The target is the ATP-dependent Clp protease adapter protein ClpS from Synechococcales.

Target sequence: MTHASETPVSSPGGGAAVMERQPETVRKPSPRYRVLLHNDPVNSMEYVVTSLREVVPSLSEQDAMAVMLEAHNSGVGLVIVCDIEPAEFYCESLKAKGLTSTIEPEE

Starting minibinder sequence: GPIRRFMSEFLRLVKEEYPEGVELDVYVEFFDEHKEEVQEVKRQLEAAGPEEQKRIIREKAEYHLKLFREFLKKYRAAQ

Backbone model:
């Protein structure tokens, strides 16, 4: 046990010295996730816009329209970028309204 | 993404010019009729860096507003 302290330079006590410096570990993946809405051939455009605003209250009517139009025109529209937990909640809430949604890391 | 920024800027310009509002169906039919123009905007944005993207968005949103004015006149005349 006397030899176990070869990192004595900075491990004075105790603490769990988790000093494995890994730049990649410190540089974590994107802290943000994209919530995507996919084109919807079934639901009305009004229903899509209304549903977006109910699930993501921070979206203005104009932004919800832009998302719907992007999905219509390009196949997928960007709803919001946020942390993983709200992203999962938004995605599941959109699916519960009958819409097609996915999430992906921003990076 | 940049195409959403283009859509948002276009919608902003339309709201400024038509503050009483425009029916949602008009927008959808407009973009259906002008898919080729929107695909060109997407191509240009994908090829551009961030500063050039800002210019493209402004120019293309203004161009689509011109197209929208004519489309809306025809749409309403057919009602």
């Amino acid at each position: 046990m006397t030899h176990a302290s070869e990192t004595p330079v900075s491990s004075p006590g105790g603490g769990a010295a988790v000093m494995e410096r890994q730049p990649e570990t410190v540089r974590k993946p994107s802290p943000r996730y994209r919530v995507l809405l996919h084109n919807d051939p079934v639901n009305s455009m009004e229903y899509v816009v209304t549903s977006l605003r109910e699930v993501v209250p921070s979206l203005s009517e104009q932004d919800a329209m832009a998302v719907m139009l992007e999905a219509h025109n390009s196949g997928v529209g960007l709803v919001i970028v946020c942390d993983i937990e709200p992203a999962e909640f938004y995605c599941e809430s959109l699916k519960a309204k009958g819409l097609t949604s996915t999430i992906e890391p921003e990076e | 993404g940049p195409i959403r920024r283009f859509m948002s800027e276009f919608l902003r310009l339309v709201k400024e010019e038509y503050p009483e509002g425009v029916e949602l169906d008009v927008y959808v039919e407009f973009f259906d009729e002008h898919k080729e123009e929107v695909q060109e905007v997407k191509r240009q944005l994908e090829a551009a860096g961030p500063e050039e993207q800002k210019r493209i968005i402004r120019e293309k949103a203004e161009y689509h507003l011109k197209l929208f004015r004519e489309f809306l006149k025809k749409y309403r005349a057919a009602q």

None of these binders has been made or assayed, so all structures and binding effects are predictions.

## Variant 1: Q39M

Q39M leaves predicted affinity about the same, and the starting sequence remains the working design. Q39, on binder helix 2, only grazes target N73. Methionine also reaches target S74, but both contacts are marginal.

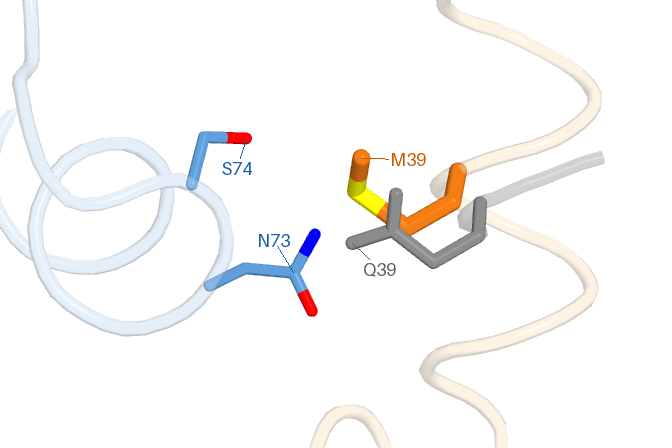
Q39M beside target N73 and S74, with the old side chain gray, the new one orange and target residues blue. Only one of the repeated predictions is pictured each time, with dashes for its possible hydrogen bonds; the text counts only contacts that most of the models share.

## Variant 2: V28F

Predicted affinity holds steady with V28F, which is not kept. V28, on helix 2, rests against target M45 and H72, and phenylalanine extends this contact to M68 and L69. This largely nonpolar patch appears to accept a ring without rewarding the extra bulk.

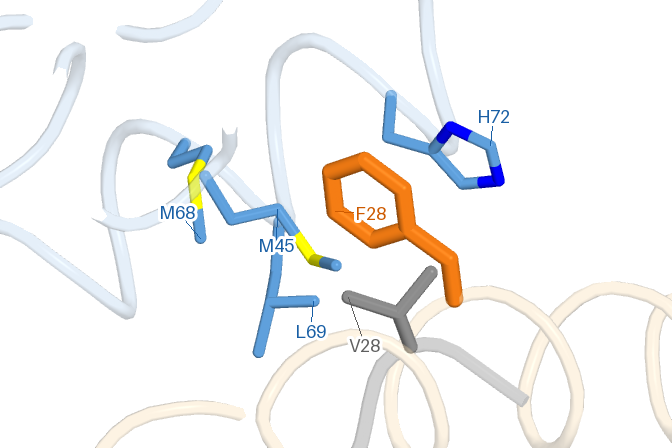
V28F with target M45, M68, L69 and H72.

## Variant 3: Y27G

With Y27G, predicted affinity falls sharply, and the mutation is rejected. Y27, on helix 2, lies against target M65 and L69, whereas the variant cannot be placed reliably on the target. Glycine probably both removes hydrophobic cover from this surface and destabilizes the helix.

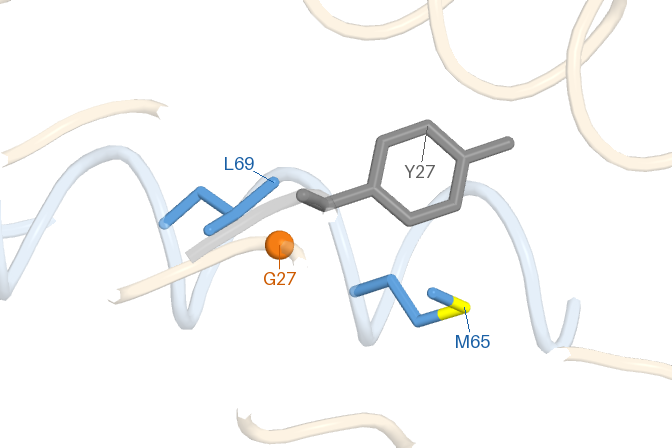
Y27G with target M65 and L69.

## Variant 4: R4A/D25N

R4A/D25N has little effect on predicted affinity and is set aside. R4, on helix 1, hydrogen-bonds to the backbone of target L78 and V79, while alanine only brushes A66 and E70. On helix 2, N25 sits more closely against target M45 than aspartate does. The arginine's bonds may be dispensable, or the two mutations may offset each other.

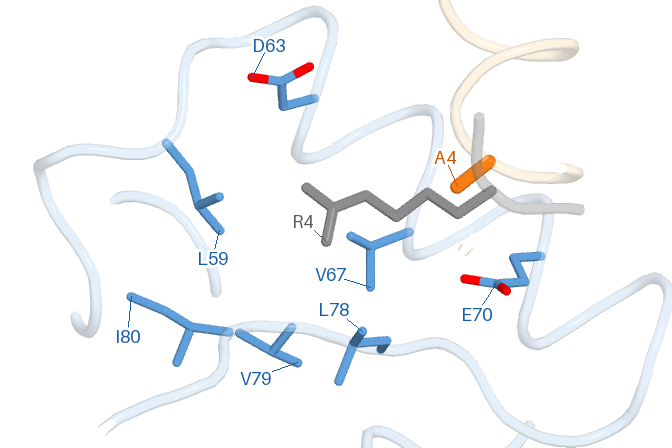
R4A with target residues including D63, E70, L78 and V79.

## Variant 5: K35L

Predicted affinity is essentially unchanged by K35L, so lysine stays. Either side chain at this helix 2 position only skims target N73. Elsewhere, binder M7 and D25 gain packing with target E70 and M45, respectively, while binder L11 loses it with target Q62.

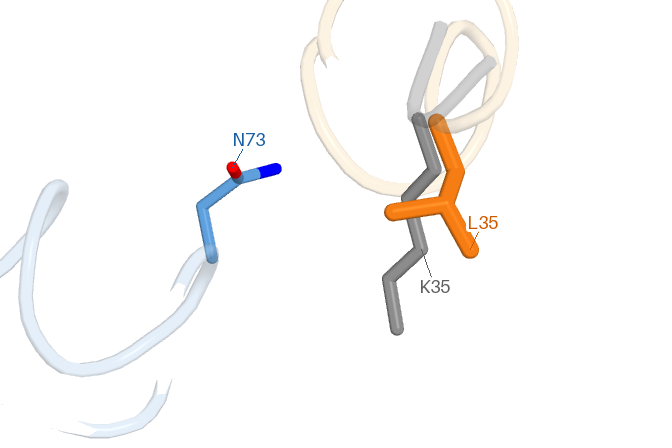
K35L beside target N73.

## Variant 6: Q39S

Q39S yields similar predicted affinity and is not adopted. Serine gives up the marginal contact with target N73, while binder M7 gains one with target E70. Together with Q39M, this suggests that position 39 contributes little.

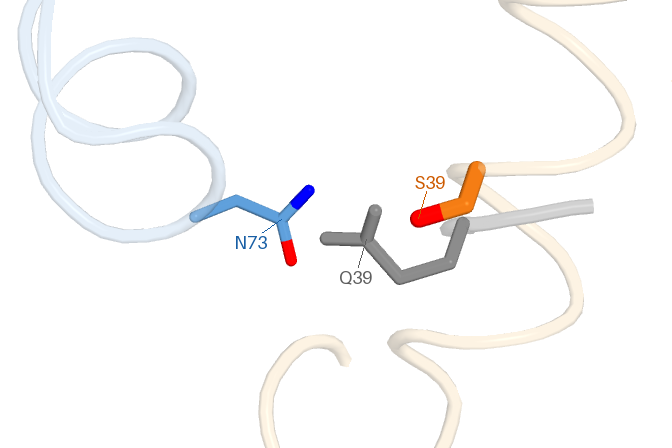
Q39S beside target N73.

## Variant 7: L24V/F31D

Predicted affinity decreases steeply with L24V/F31D, and both mutations are discarded. In the working design, L24 nestles among target M45, E46, M65 and M68, and F31 meets target L69. The variant has no dependable modelled binding mode. Shortening one hydrophobic side chain and replacing another with a charge likely disrupts the binding face of helix 2, although their separate effects are unknown.

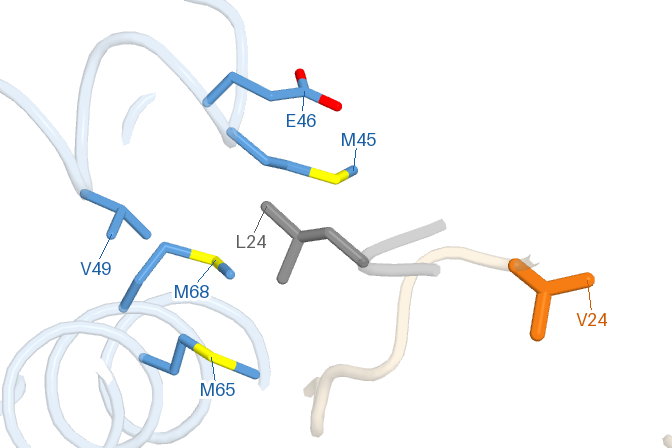
L24V, with the variant overlaid on the earlier design's pose, near target M45, E46, V49, M65 and M68.

## Variant 8: R12H

R12H makes no appreciable difference to predicted affinity and is not retained. Arginine and histidine both make only glancing contact with target Q62, consistent with a peripheral position on helix 1.

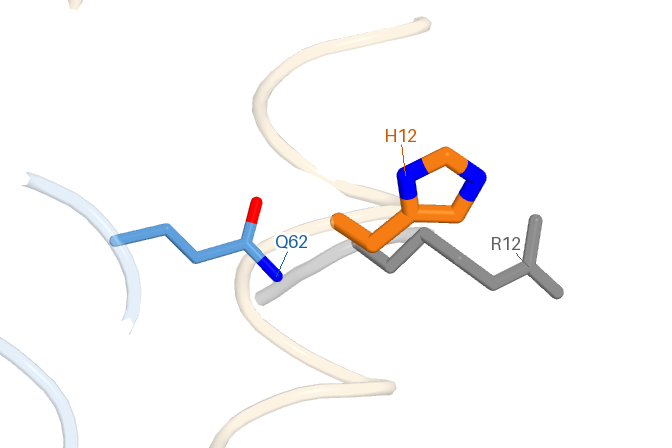
R12H beside target Q62.

## Variant 9: G1S/M7F

With G1S/M7F, predicted affinity rises sharply, and this variant becomes the working design. At the binder's N-terminus, a faint glycine contact with target L78 gives way to a serine hydrogen bond with target E70. On helix 1, F7 retains methionine's contacts with target A66 and L69 and adds E70 and N73. A hydroxyl suits the glutamate, and a rigid ring may cover the target helix more fully, but the gain cannot be assigned to either mutation alone.

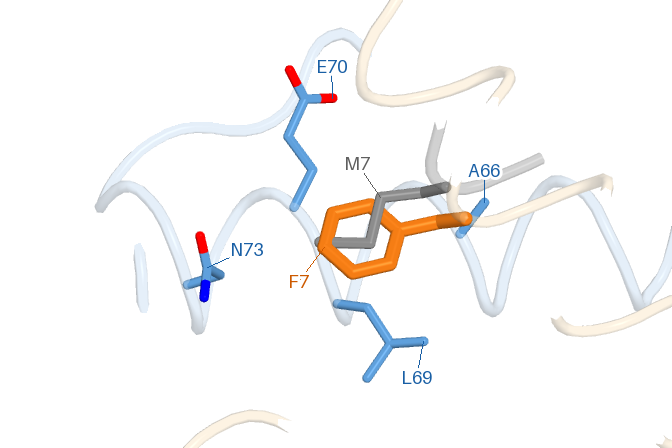
M7F with target A66, L69, E70 and N73.

## Variant 10: S8H

Predicted affinity stays level with S8H, which is not carried forward. S8, on helix 1, makes a backbone hydrogen bond with target Q62 and a further bond to D63, whereas histidine simply rests against both. Binder R4 gains a salt bridge to target D63, and binder L11 loses contact with target Q62. These exchanges may roughly cancel.

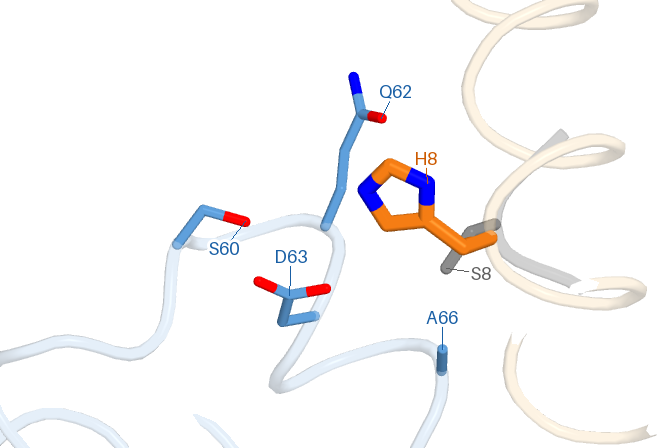
S8H with target S60, Q62, D63 and A66.

## Variant 11: Y27I

Predicted affinity increases with Y27I, which joins the working design. Tyrosine here contacts target M65, while isoleucine engages L69 instead. Binder S1 also gains contact with target L78, binder S8 adds a hydrogen bond to target Q62, and binder L24 loses contact with target E46. Taken with Y27G, the result suggests that position 27 needs hydrophobic bulk but not an aromatic ring.

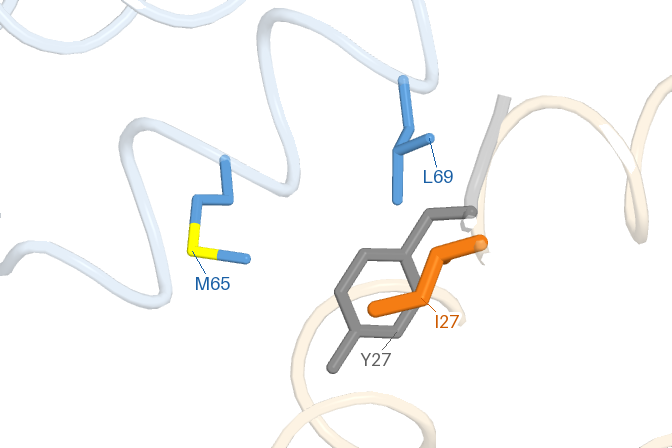
Y27I with target M65 and L69.

## Variant 12: I3L

I3L raises predicted affinity and is carried forward. I3, early in helix 1, leans on target E70, whereas leucine only grazes E70 and S74. The contacts do not explain the gain, though leucine's greater helix propensity may contribute.

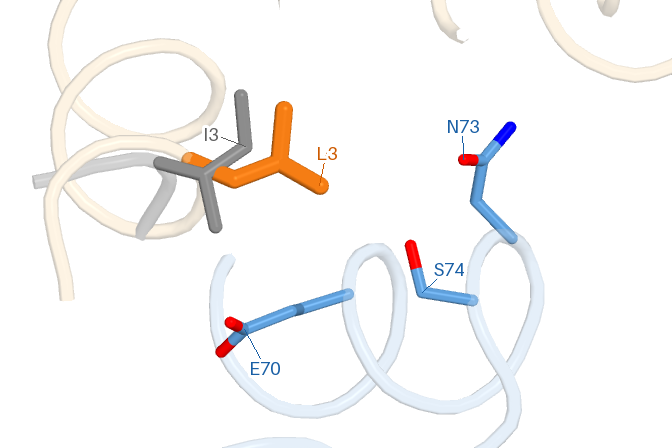
I3L with target E70, N73 and S74.

## Variant 13: V28I

V28I produces no clear shift in predicted affinity, so valine remains. Both side chains contact target M45, M68 and H72, and binder L24 loses its packing with target M65 in the variant. As with V28F, extra volume brings no evident benefit.

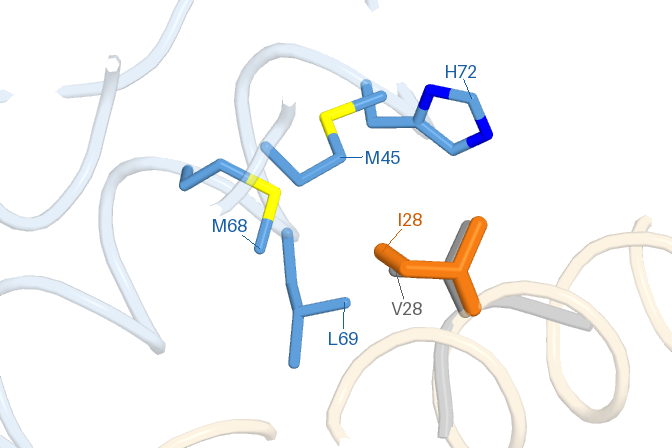
V28I with target M45, M68, L69 and H72.

## Variant 14: S8A

With S8A, predicted affinity hardly moves, and the working design keeps serine. Alanine preserves the backbone hydrogen bond with target Q62 but loses the side-chain bonds to Q62 and D63. Those bonds may add little because water can satisfy the same groups.

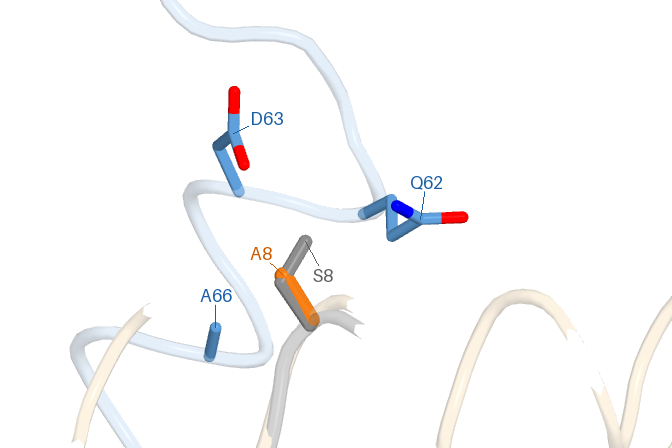
S8A with target Q62, D63 and A66.

## Variant 15: V38T

V38T roughly matches the working design in predicted affinity and is not kept. Valine and threonine have similar shapes, and at this helix 2 position both sit against target N73. That polar neighbor appears to tolerate either a methyl or a hydroxyl group.

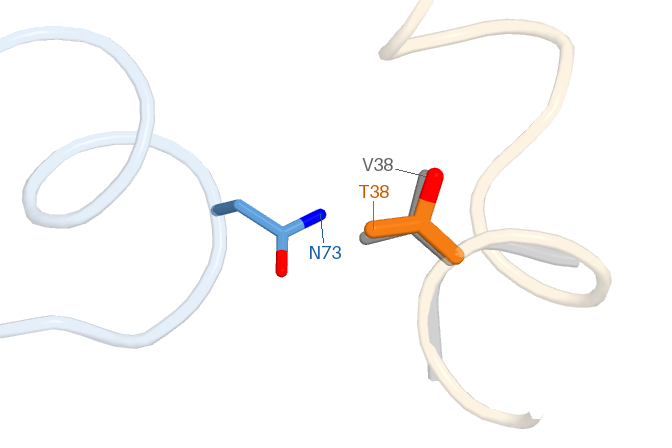
V38T beside target N73.

## Variant 16: L65F

Predicted affinity is little changed by the binder mutation L65F, which is dropped. Neither side chain at this helix 3 position engages the target consistently. Binder Q39 gains a hydrogen bond to the backbone of target N73, without apparent benefit.

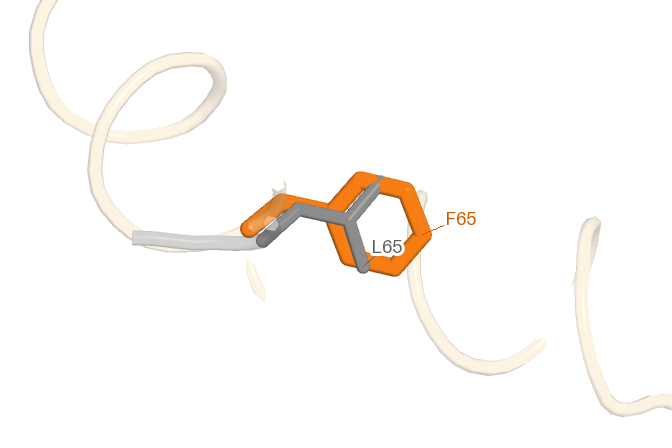
Binder L65F, with no target residue near enough to be drawn.

## Variant 17: S1D/L11F

Predicted affinity falls with S1D/L11F, and neither mutation is retained. Aspartate contacts target L78 but replaces the hydrogen bond to target E70 with a nearby negative charge. On helix 1, F11 meets the same target residues as leucine: Q62, M65, A66 and L69.

Binder S8 loses its hydrogen bonds with target Q62, and binder I27 loses contact with target L69. Meanwhile, binder R4 gains packing with target D63, and binder K15 forms a salt bridge with target E61. Charge repulsion and crowding by the ring are both plausible causes, and this variant does not separate them.

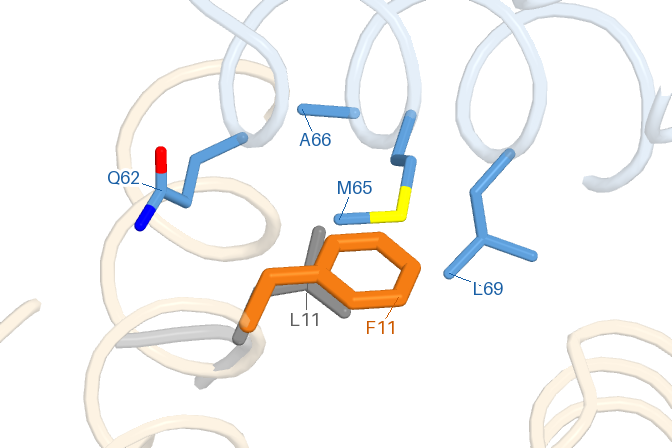
L11F with target Q62, M65, A66 and L69.

## Final design

The best design overall carries G1S/I3L/M7F/Y27I. Its predicted affinity is far higher than that of the starting binder, and its interface is modelled with confidence.

Final sequence: SPLRRFFSEFLRLVKEEYPEGVELDVIVEFFDEHKEEVQEVKRQLEAAGPEEQKRIIREKAEYHLKLFREFLKKYRAAQ

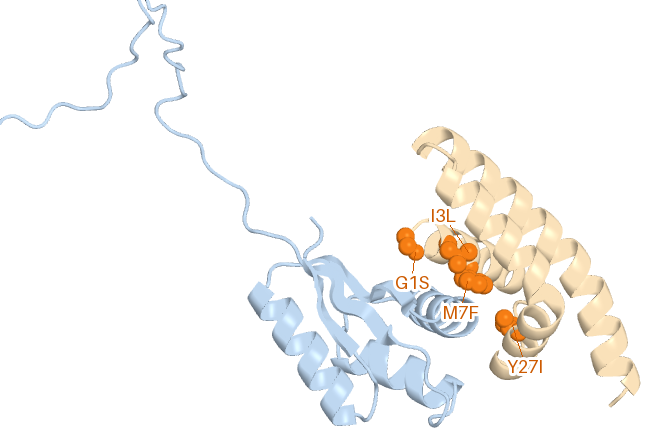
The final complex, with the target pale blue, the binder pale orange and side chains that differ from the start as orange spheres.

## What the target wants from a binder

The predictions favor a hydrophobic face, spread over two binder helices, that covers target M45, M65, A66, M68 and L69. Binder F7, L11, I27 and F31 converge on target L69, while binder L24 and V28 cover the methionines. Isoleucine is preferred to tyrosine at position 27, leucine to isoleucine at position 3, and valine suffices at position 28. Phenylalanine at position 7 is favored together with serine at position 1, which hydrogen-bonds to target E70.

Around this core, binder R4 pairs with target D63 and bonds to the backbone of L78 and V79, and binder D32 hydrogen-bonds to target H72, though neither is shown to be essential. Binder positions 8, 12, 35, 38, 39 and 65 tolerate the substitutions tried without a predicted gain.

The predictions argue most strongly against stripping the hydrophobic face of helix 2, as in Y27G or L24V/F31D. They also disfavor an acidic residue beside target E70 combined with a bulkier side chain at binder position 11.